Student: The target is a response regulator from Longitalea, possibly just one domain of it, with this sequence: MKHIFLLADDDADDRELFCEALETVDSSITCYCADNGRTVLQMLDSKQPSEYPKLIFLDINMPVMNGWECLIQLKSHKAYRHIPVFIYTTSSHQREANIAFDLGADCFFTKPANYNELKSILQLIANNMEGDFLKAISHFDNIKSR

The starting design is a 92-residue minibinder: SPEKDITNFMVDAVQVASEENKKILIRLRDKFGEVIRANASEKLSKLIKRLTKEGSDFLKSHDLETEEGQKEFRKLLQEILDELEEFEKENQ

Where do they meet?

Tutor: Structures and outcomes here are all computed predictions of binding, not measurements. The site centers on two target helices, one bearing Trp68, Glu69, Ile72 and Ser76, the other Arg95, Ile99, Asp102 and Leu103. The binder's first helix lays Thr7, Met10, Val11 and Val14 against this largely hydrophobic patch. Its second helix reaches the target's Asp102 with Lys22 and the backbone of Leu103 with Arg29.

Student: What happens with Leu59 to Val? That leucine, in the binder's third helix, makes no lasting contact with the target.

Tutor: The variant ranks about the same, so the starting design remains the current lead. Valine also stays off the target, which probably explains the indifference.

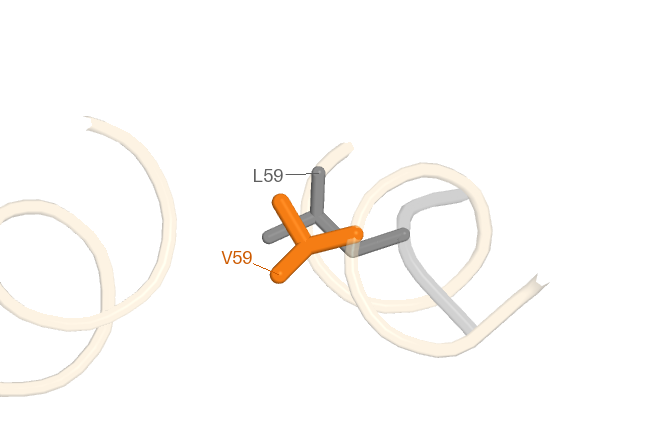
Leu59 to Val, with no target residue near enough to draw; close-ups show old side chains in gray, new ones in orange and target residues in blue. These views use one predicted model apiece and draw its polar contacts as dashes; the discussion ignores those that don't recur across predictions.

Student: How about Glu3 to Asn with Met10 to Leu, in the first helix? Glu3 grazes the target's Glu69 and Gln73, while Met10 rests against Ile72 and Leu103.

Tutor: Predicted affinity rises, and this becomes the current lead. Asn3 hydrogen-bonds to the target's Gln73, and Leu10 keeps only Ile72. The new bond may help, as may removing a negative charge near Glu69, but neither substitution can take sole credit.

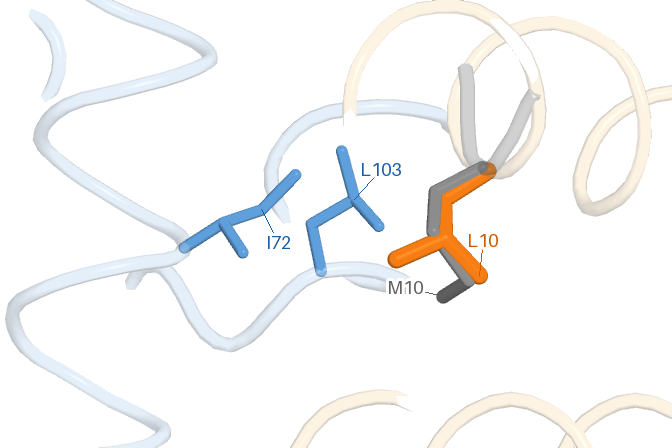
Met10 to Leu, beside the target's Ile72 and Leu103.

Student: Val14 lies against the target's Ile99 and Asp102, and Gln15 touches Ile99 and hydrogen-bonds to Arg95. What if both become Arg?

Tutor: That ranks far worse, with no reliable binding pose. Two long, positive side chains may crowd Ile99 and repel Arg95.

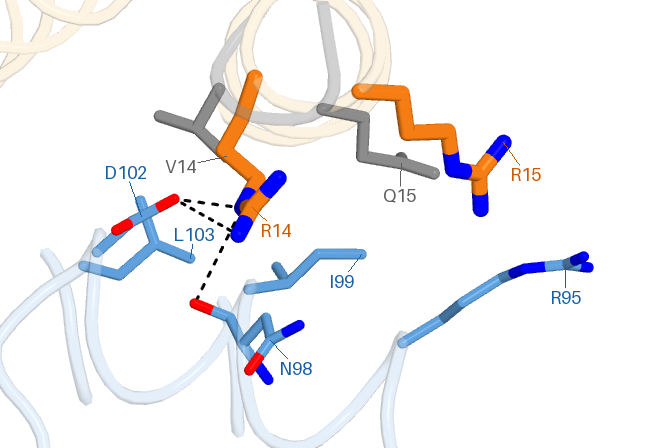
Val14 to Arg and Gln15 to Arg, near the target's Arg95, Ile99 and Asp102.

Student: And Thr7 to Ile? The threonine nestles against the target's Trp68, Glu69 and Ile72.

Tutor: It underperforms in silico by a wide margin. Ile7 keeps Glu69 and Ile72 but loses Trp68, and the binder's Glu34 loses a salt bridge to Arg81. The spot seems to suit threonine's small size or its hydroxyl more than extra hydrophobic bulk.

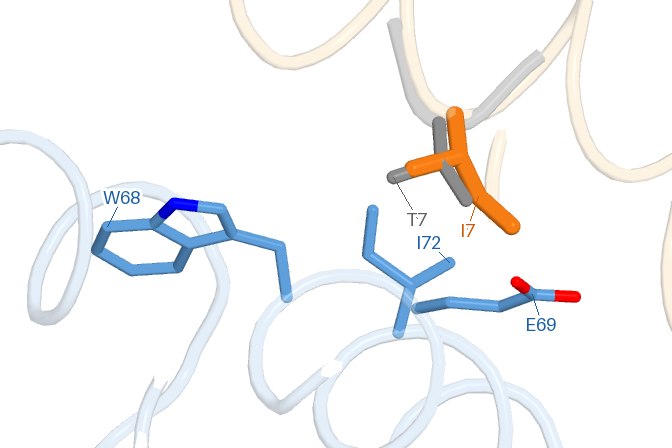
Thr7 to Ile, with the target's Trp68, Glu69 and Ile72.

Student: What about Val14 to Ala with Asp30 to Leu? Val14 covers the target's Ile99 and Asp102, and Asp30, in the second helix, pairs with Arg81.

Tutor: Predicted affinity falls sharply, and the binder has no convincing placement. Alanine offers less packing surface and leucine cannot form a salt bridge, so either could be responsible.

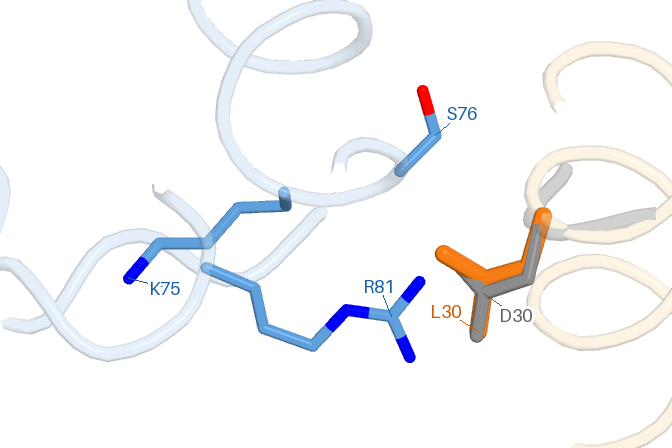
Asp30 to Leu, overlaid on the earlier design's pose near the target's Lys75, Ser76 and Arg81.

Student: Suppose Lys22 goes to Tyr and Arg29 to Phe. Lys22 forms a salt bridge with the target's Asp102. Arg29 leans on Ile72 and Lys75 and hydrogen-bonds to the backbones of Lys75 and Leu103.

Tutor: The pair ranks much worse and yields no trustworthy complex. Both positive charges disappear, and phenylalanine's ring cannot donate those hydrogen bonds, which plausibly removes polar anchors.

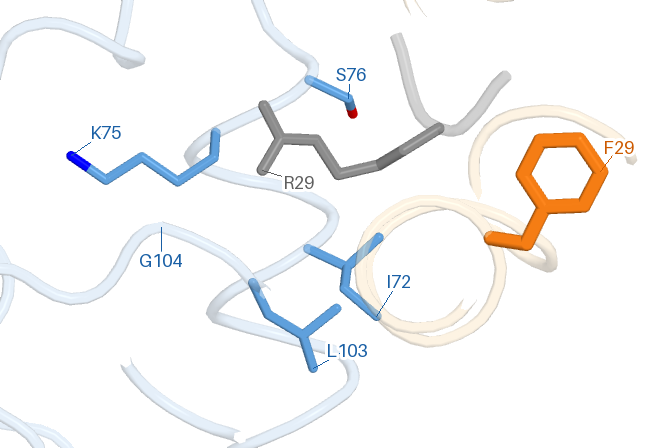
Arg29 to Phe, overlaid on the earlier design's pose among the target's Ile72, Lys75 and Leu103.

Student: What of Leu10 to Tyr with Gln15 to Asn? Leu10 touches the target's Ile72, and Gln15 meets Arg95 and Ile99.

Tutor: This variant underperforms in silico. Tyr10 still meets Ile72, and some contacts appear elsewhere, but Asn15 touches Arg95 and Ile99 without the hydrogen bond to Arg95. The shorter amide may fall short, or the ring may be too bulky.

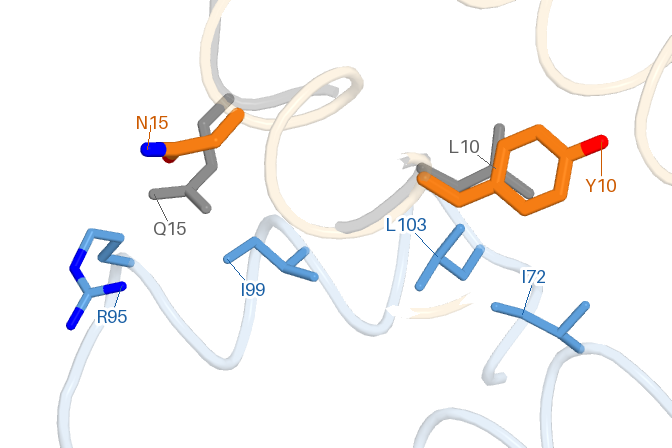
Gln15 to Asn and Leu10 to Tyr, with the target's Ile72, Arg95, Ile99 and Leu103.

Student: Gly33, in the second helix, only brushes the target's Ser76. How does Gly33 to Pro fare?

Tutor: It ranks better and becomes the current lead. Pro33 sits against Ser76, although the binder's Arg29 loses contact with Lys75 and Glu34 loses its bridge to Arg81. Proline often disrupts helices, but here its ring may fill a gap and stiffen the backbone.

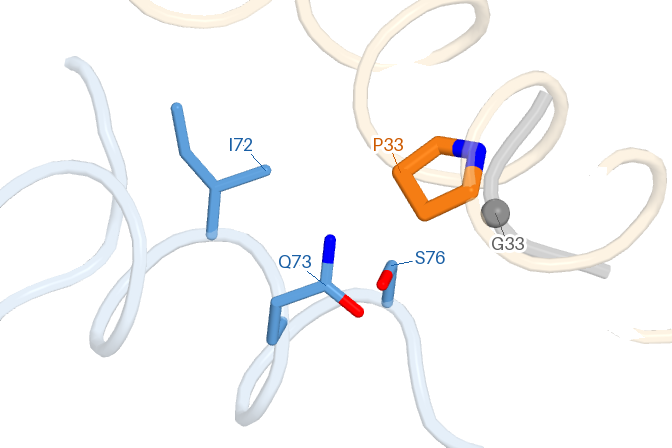
Gly33 to Pro, near the target's Ile72, Gln73 and Ser76.

Student: And Thr7 to Lys with Ile26 to Tyr? Thr7 contacts the target's Trp68, Glu69 and Ile72, while Ile26, in the second helix, skims Asp102 and Leu103.

Tutor: Predicted affinity falls steeply, and no dependable pose emerges. Lysine might pair with Glu69 in principle, but is probably too long for threonine's place. The tyrosine could also interfere.

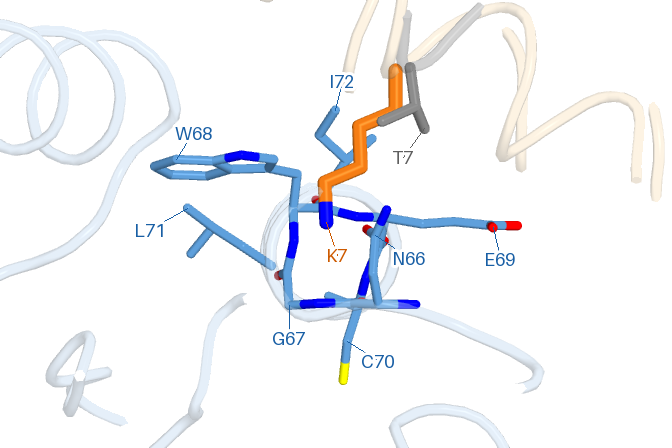
Thr7 to Lys, overlaid on the earlier design's pose by the target's Trp68, Glu69 and Ile72.

Student: How about Val14 to Tyr with Pro33 to Ser? Val14 sits on the target's Ile99 and Asp102, and Pro33 on Ser76.

Tutor: The result ranks far worse, with the docking uncertain. Tyrosine may overfill valine's space, and serine gives up proline's ring, but their effects cannot be separated.

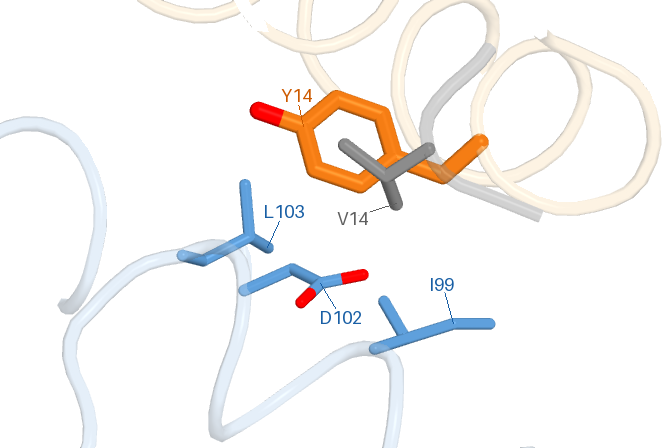
Val14 to Tyr, beside the target's Ile99, Asp102 and Leu103.

Student: What if Thr7 to Lys comes with Val11 to Leu? Both current residues touch the target's Trp68, with Thr7 also on Glu69 and Ile72, and Val11 on Ile99.

Tutor: It heavily underperforms in silico, without a credible pose. Every replacement of Thr7 so far is larger and fares badly, suggesting limited room by Trp68. Leucine's own effect is unknown.

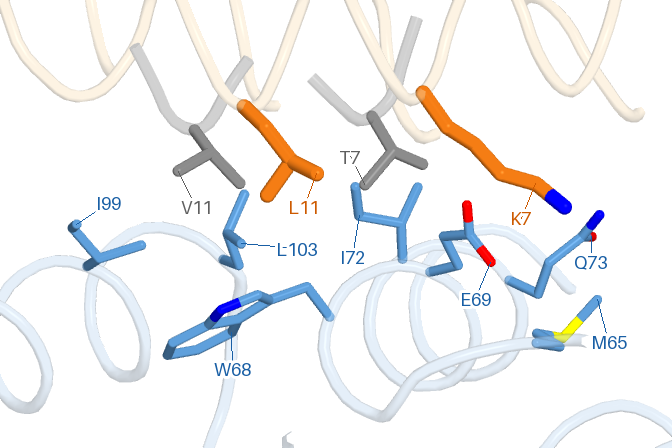
Thr7 to Lys and Val11 to Leu, around the target's Trp68, Glu69, Ile72 and Ile99.

Student: Arg37, in the second helix, hydrogen-bonds to the target's Gln73 and the backbone of Ser76, and touches His77. What does Arg37 to Pro do?

Tutor: Predicted affinity is essentially unchanged, and the current lead stays. Pro37 has no persistent target contact, while the binder's Arg29 regains Lys75. Arg37's bonds seem dispensable, perhaps because water competes for them.

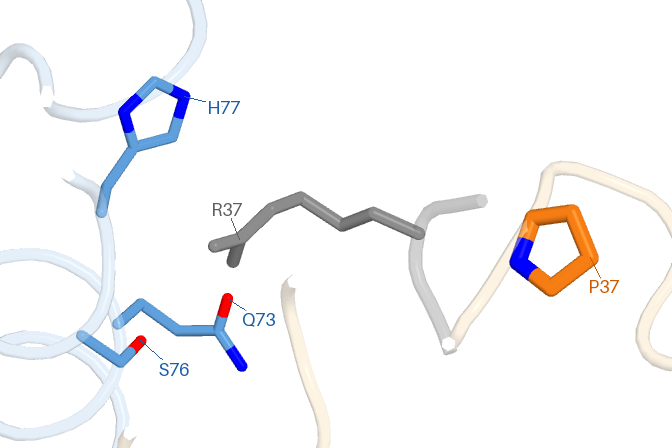
Arg37 to Pro, with the target's Gln73, Ser76 and His77.

Student: And Arg29 to Val with Pro33 to Val? Arg29 touches the target's Ile72 and bonds to the Leu103 backbone, while Pro33 meets Ser76.

Tutor: That ranks far worse, and the binder finds no clear placement. Valine cannot supply arginine's reach or hydrogen bond, though losing the proline may matter too.

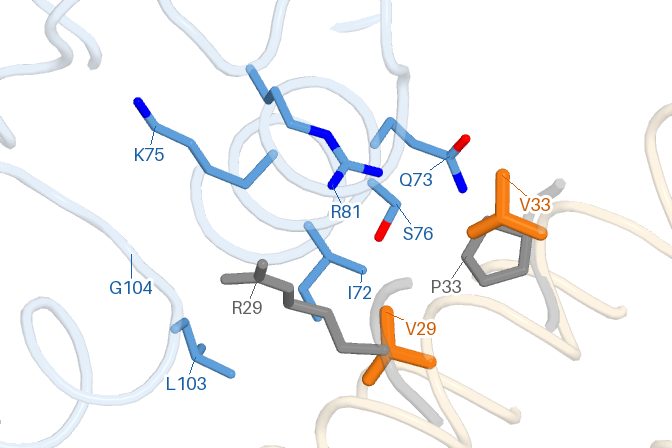
Arg29 to Val and Pro33 to Val, near the target's Ile72, Ser76 and Leu103.

Student: What about Leu10 to Tyr alone, replacing the leucine against the target's Ile72?

Tutor: Predicted affinity falls. Tyr10 now contacts Leu103 instead. Some contacts appear elsewhere, but the binder's Asn3 and Arg37 lose hydrogen bonds to Gln73, and Lys4 loses one to the Val64 backbone. The ring may nudge the binder out of position, and could have contributed to the earlier decline alongside Asn15.

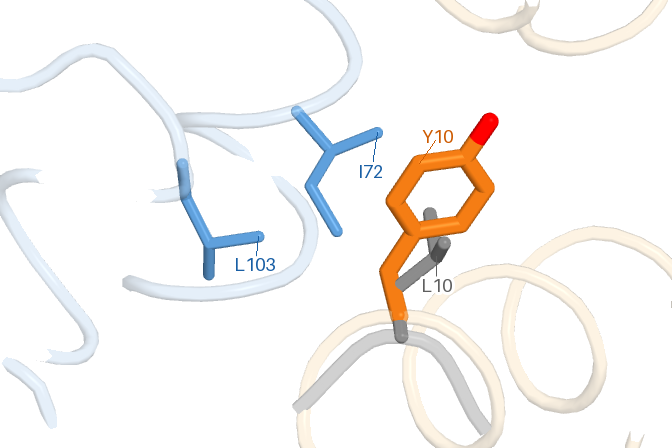
Leu10 to Tyr, between the target's Ile72 and Leu103.

Student: Suppose Val14 goes to Arg and Lys22 to Asn. Both currently touch the target's Asp102, Lys22 through a salt bridge, and Val14 also touches Ile99.

Tutor: The variant badly underperforms in silico and lacks a reliable pose. Asparagine cannot keep the salt bridge, and arginine may be too large to take it over from position 14.

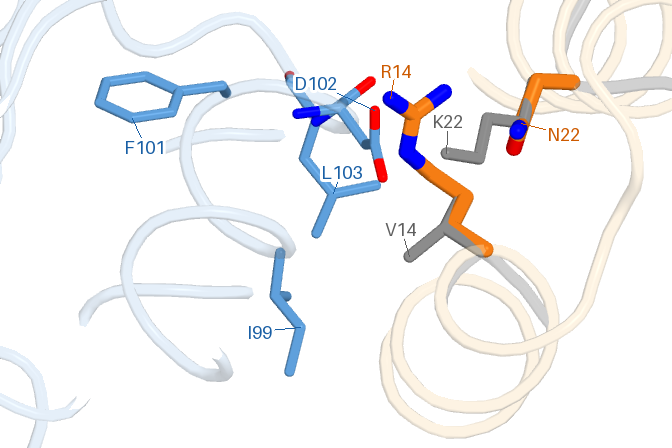
Val14 to Arg and Lys22 to Asn, overlaid on the earlier design's pose near the target's Ile99, Asp102 and Leu103.

Student: How does Lys22 to His fare, given that salt bridge to the target's Asp102?

Tutor: It outperforms the current lead in silico and replaces it. His22 lies against Asp102 and hydrogen-bonds to it, and the binder's Arg29 picks up Lys75. A well-placed hydrogen bond can apparently stand in for the charge pair.

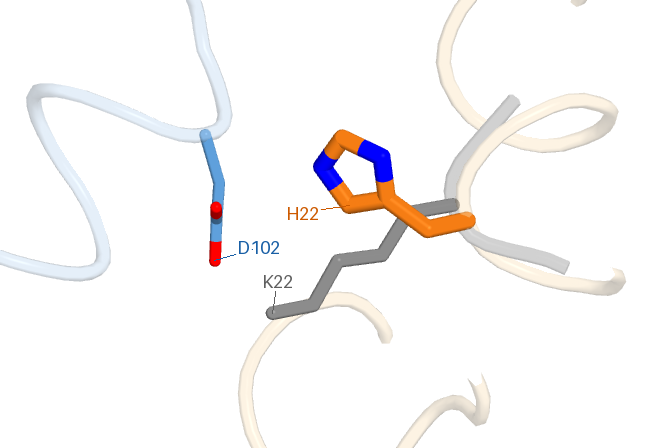
Lys22 to His, facing the target's Asp102.

Student: And Val14 to Arg by itself, where valine meets the target's Ile99 and Asp102?

Tutor: Predicted affinity falls drastically, leaving no believable pose. This substitution alone could therefore account for both earlier pairs containing it. Despite the nearby negative charge, the position seems to need compact hydrophobic packing.

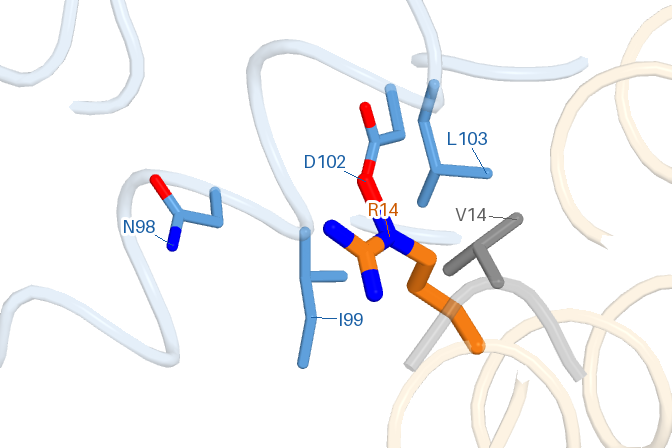
Val14 to Arg, with the target's Asn98, Ile99, Asp102 and Leu103.

Student: What about Ile6 to Val with His22 back to Lys? Ile6, in the first helix, makes no regular target contact, and His22 hydrogen-bonds to the target's Asp102.

Tutor: This ranks better and becomes the current lead. Lys22 restores the salt bridge, while Val6 stays off the target. The earlier Lys22 lead differs only in having Ile6, which points to valine as helpful, though the contacts do not explain why.

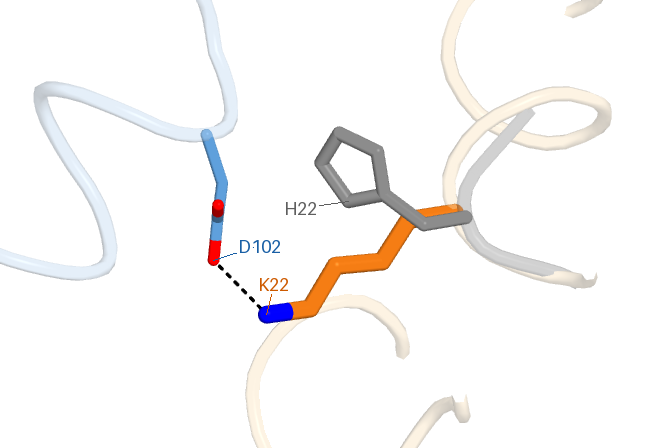
His22 to Lys, beside the target's Asp102.

Student: Which design is best overall?

Tutor: That one, which carries Glu3 to Asn, Ile6 to Val, Met10 to Leu and Gly33 to Pro. It ranks far better than the start, with a confidently predicted interface. Its sequence is: SPNKDVTNFLVDAVQVASEENKKILIRLRDKFPEVIRANASEKLSKLIKRLTKEGSDFLKSHDLETEEGQKEFRKLLQEILDELEEFEKENQ

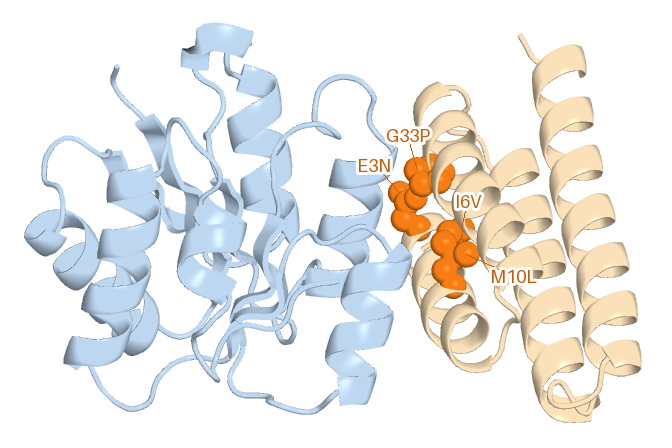
The whole final complex, with the target in pale blue, the binder in pale orange and side chains that differ from the start as orange spheres.

Student: So what does this target want from a binder?

Tutor: The predictions favor compact side chains along the binder's first helix: Thr7, Val11 and Val14 over the target's Trp68, Ile72 and Ile99, with leucine rather than tyrosine at position 10. Around them, they favor Lys or His at 22 for the target's Asp102, and Pro33 against Ser76. Asn3 bonding to Gln73, Gln15 to Arg95 and Arg29 to the Leu103 backbone look worth keeping, though those positions only change in pairs. Val6 seems helpful, while Arg37 and Leu59 tolerate the replacements tried.

Above all, the predictions argue against isoleucine at 7 and arginine at 14. Paired substitutions also caution against lysine at 7, alanine or tyrosine at 14, and hydrophobic replacements for Arg29.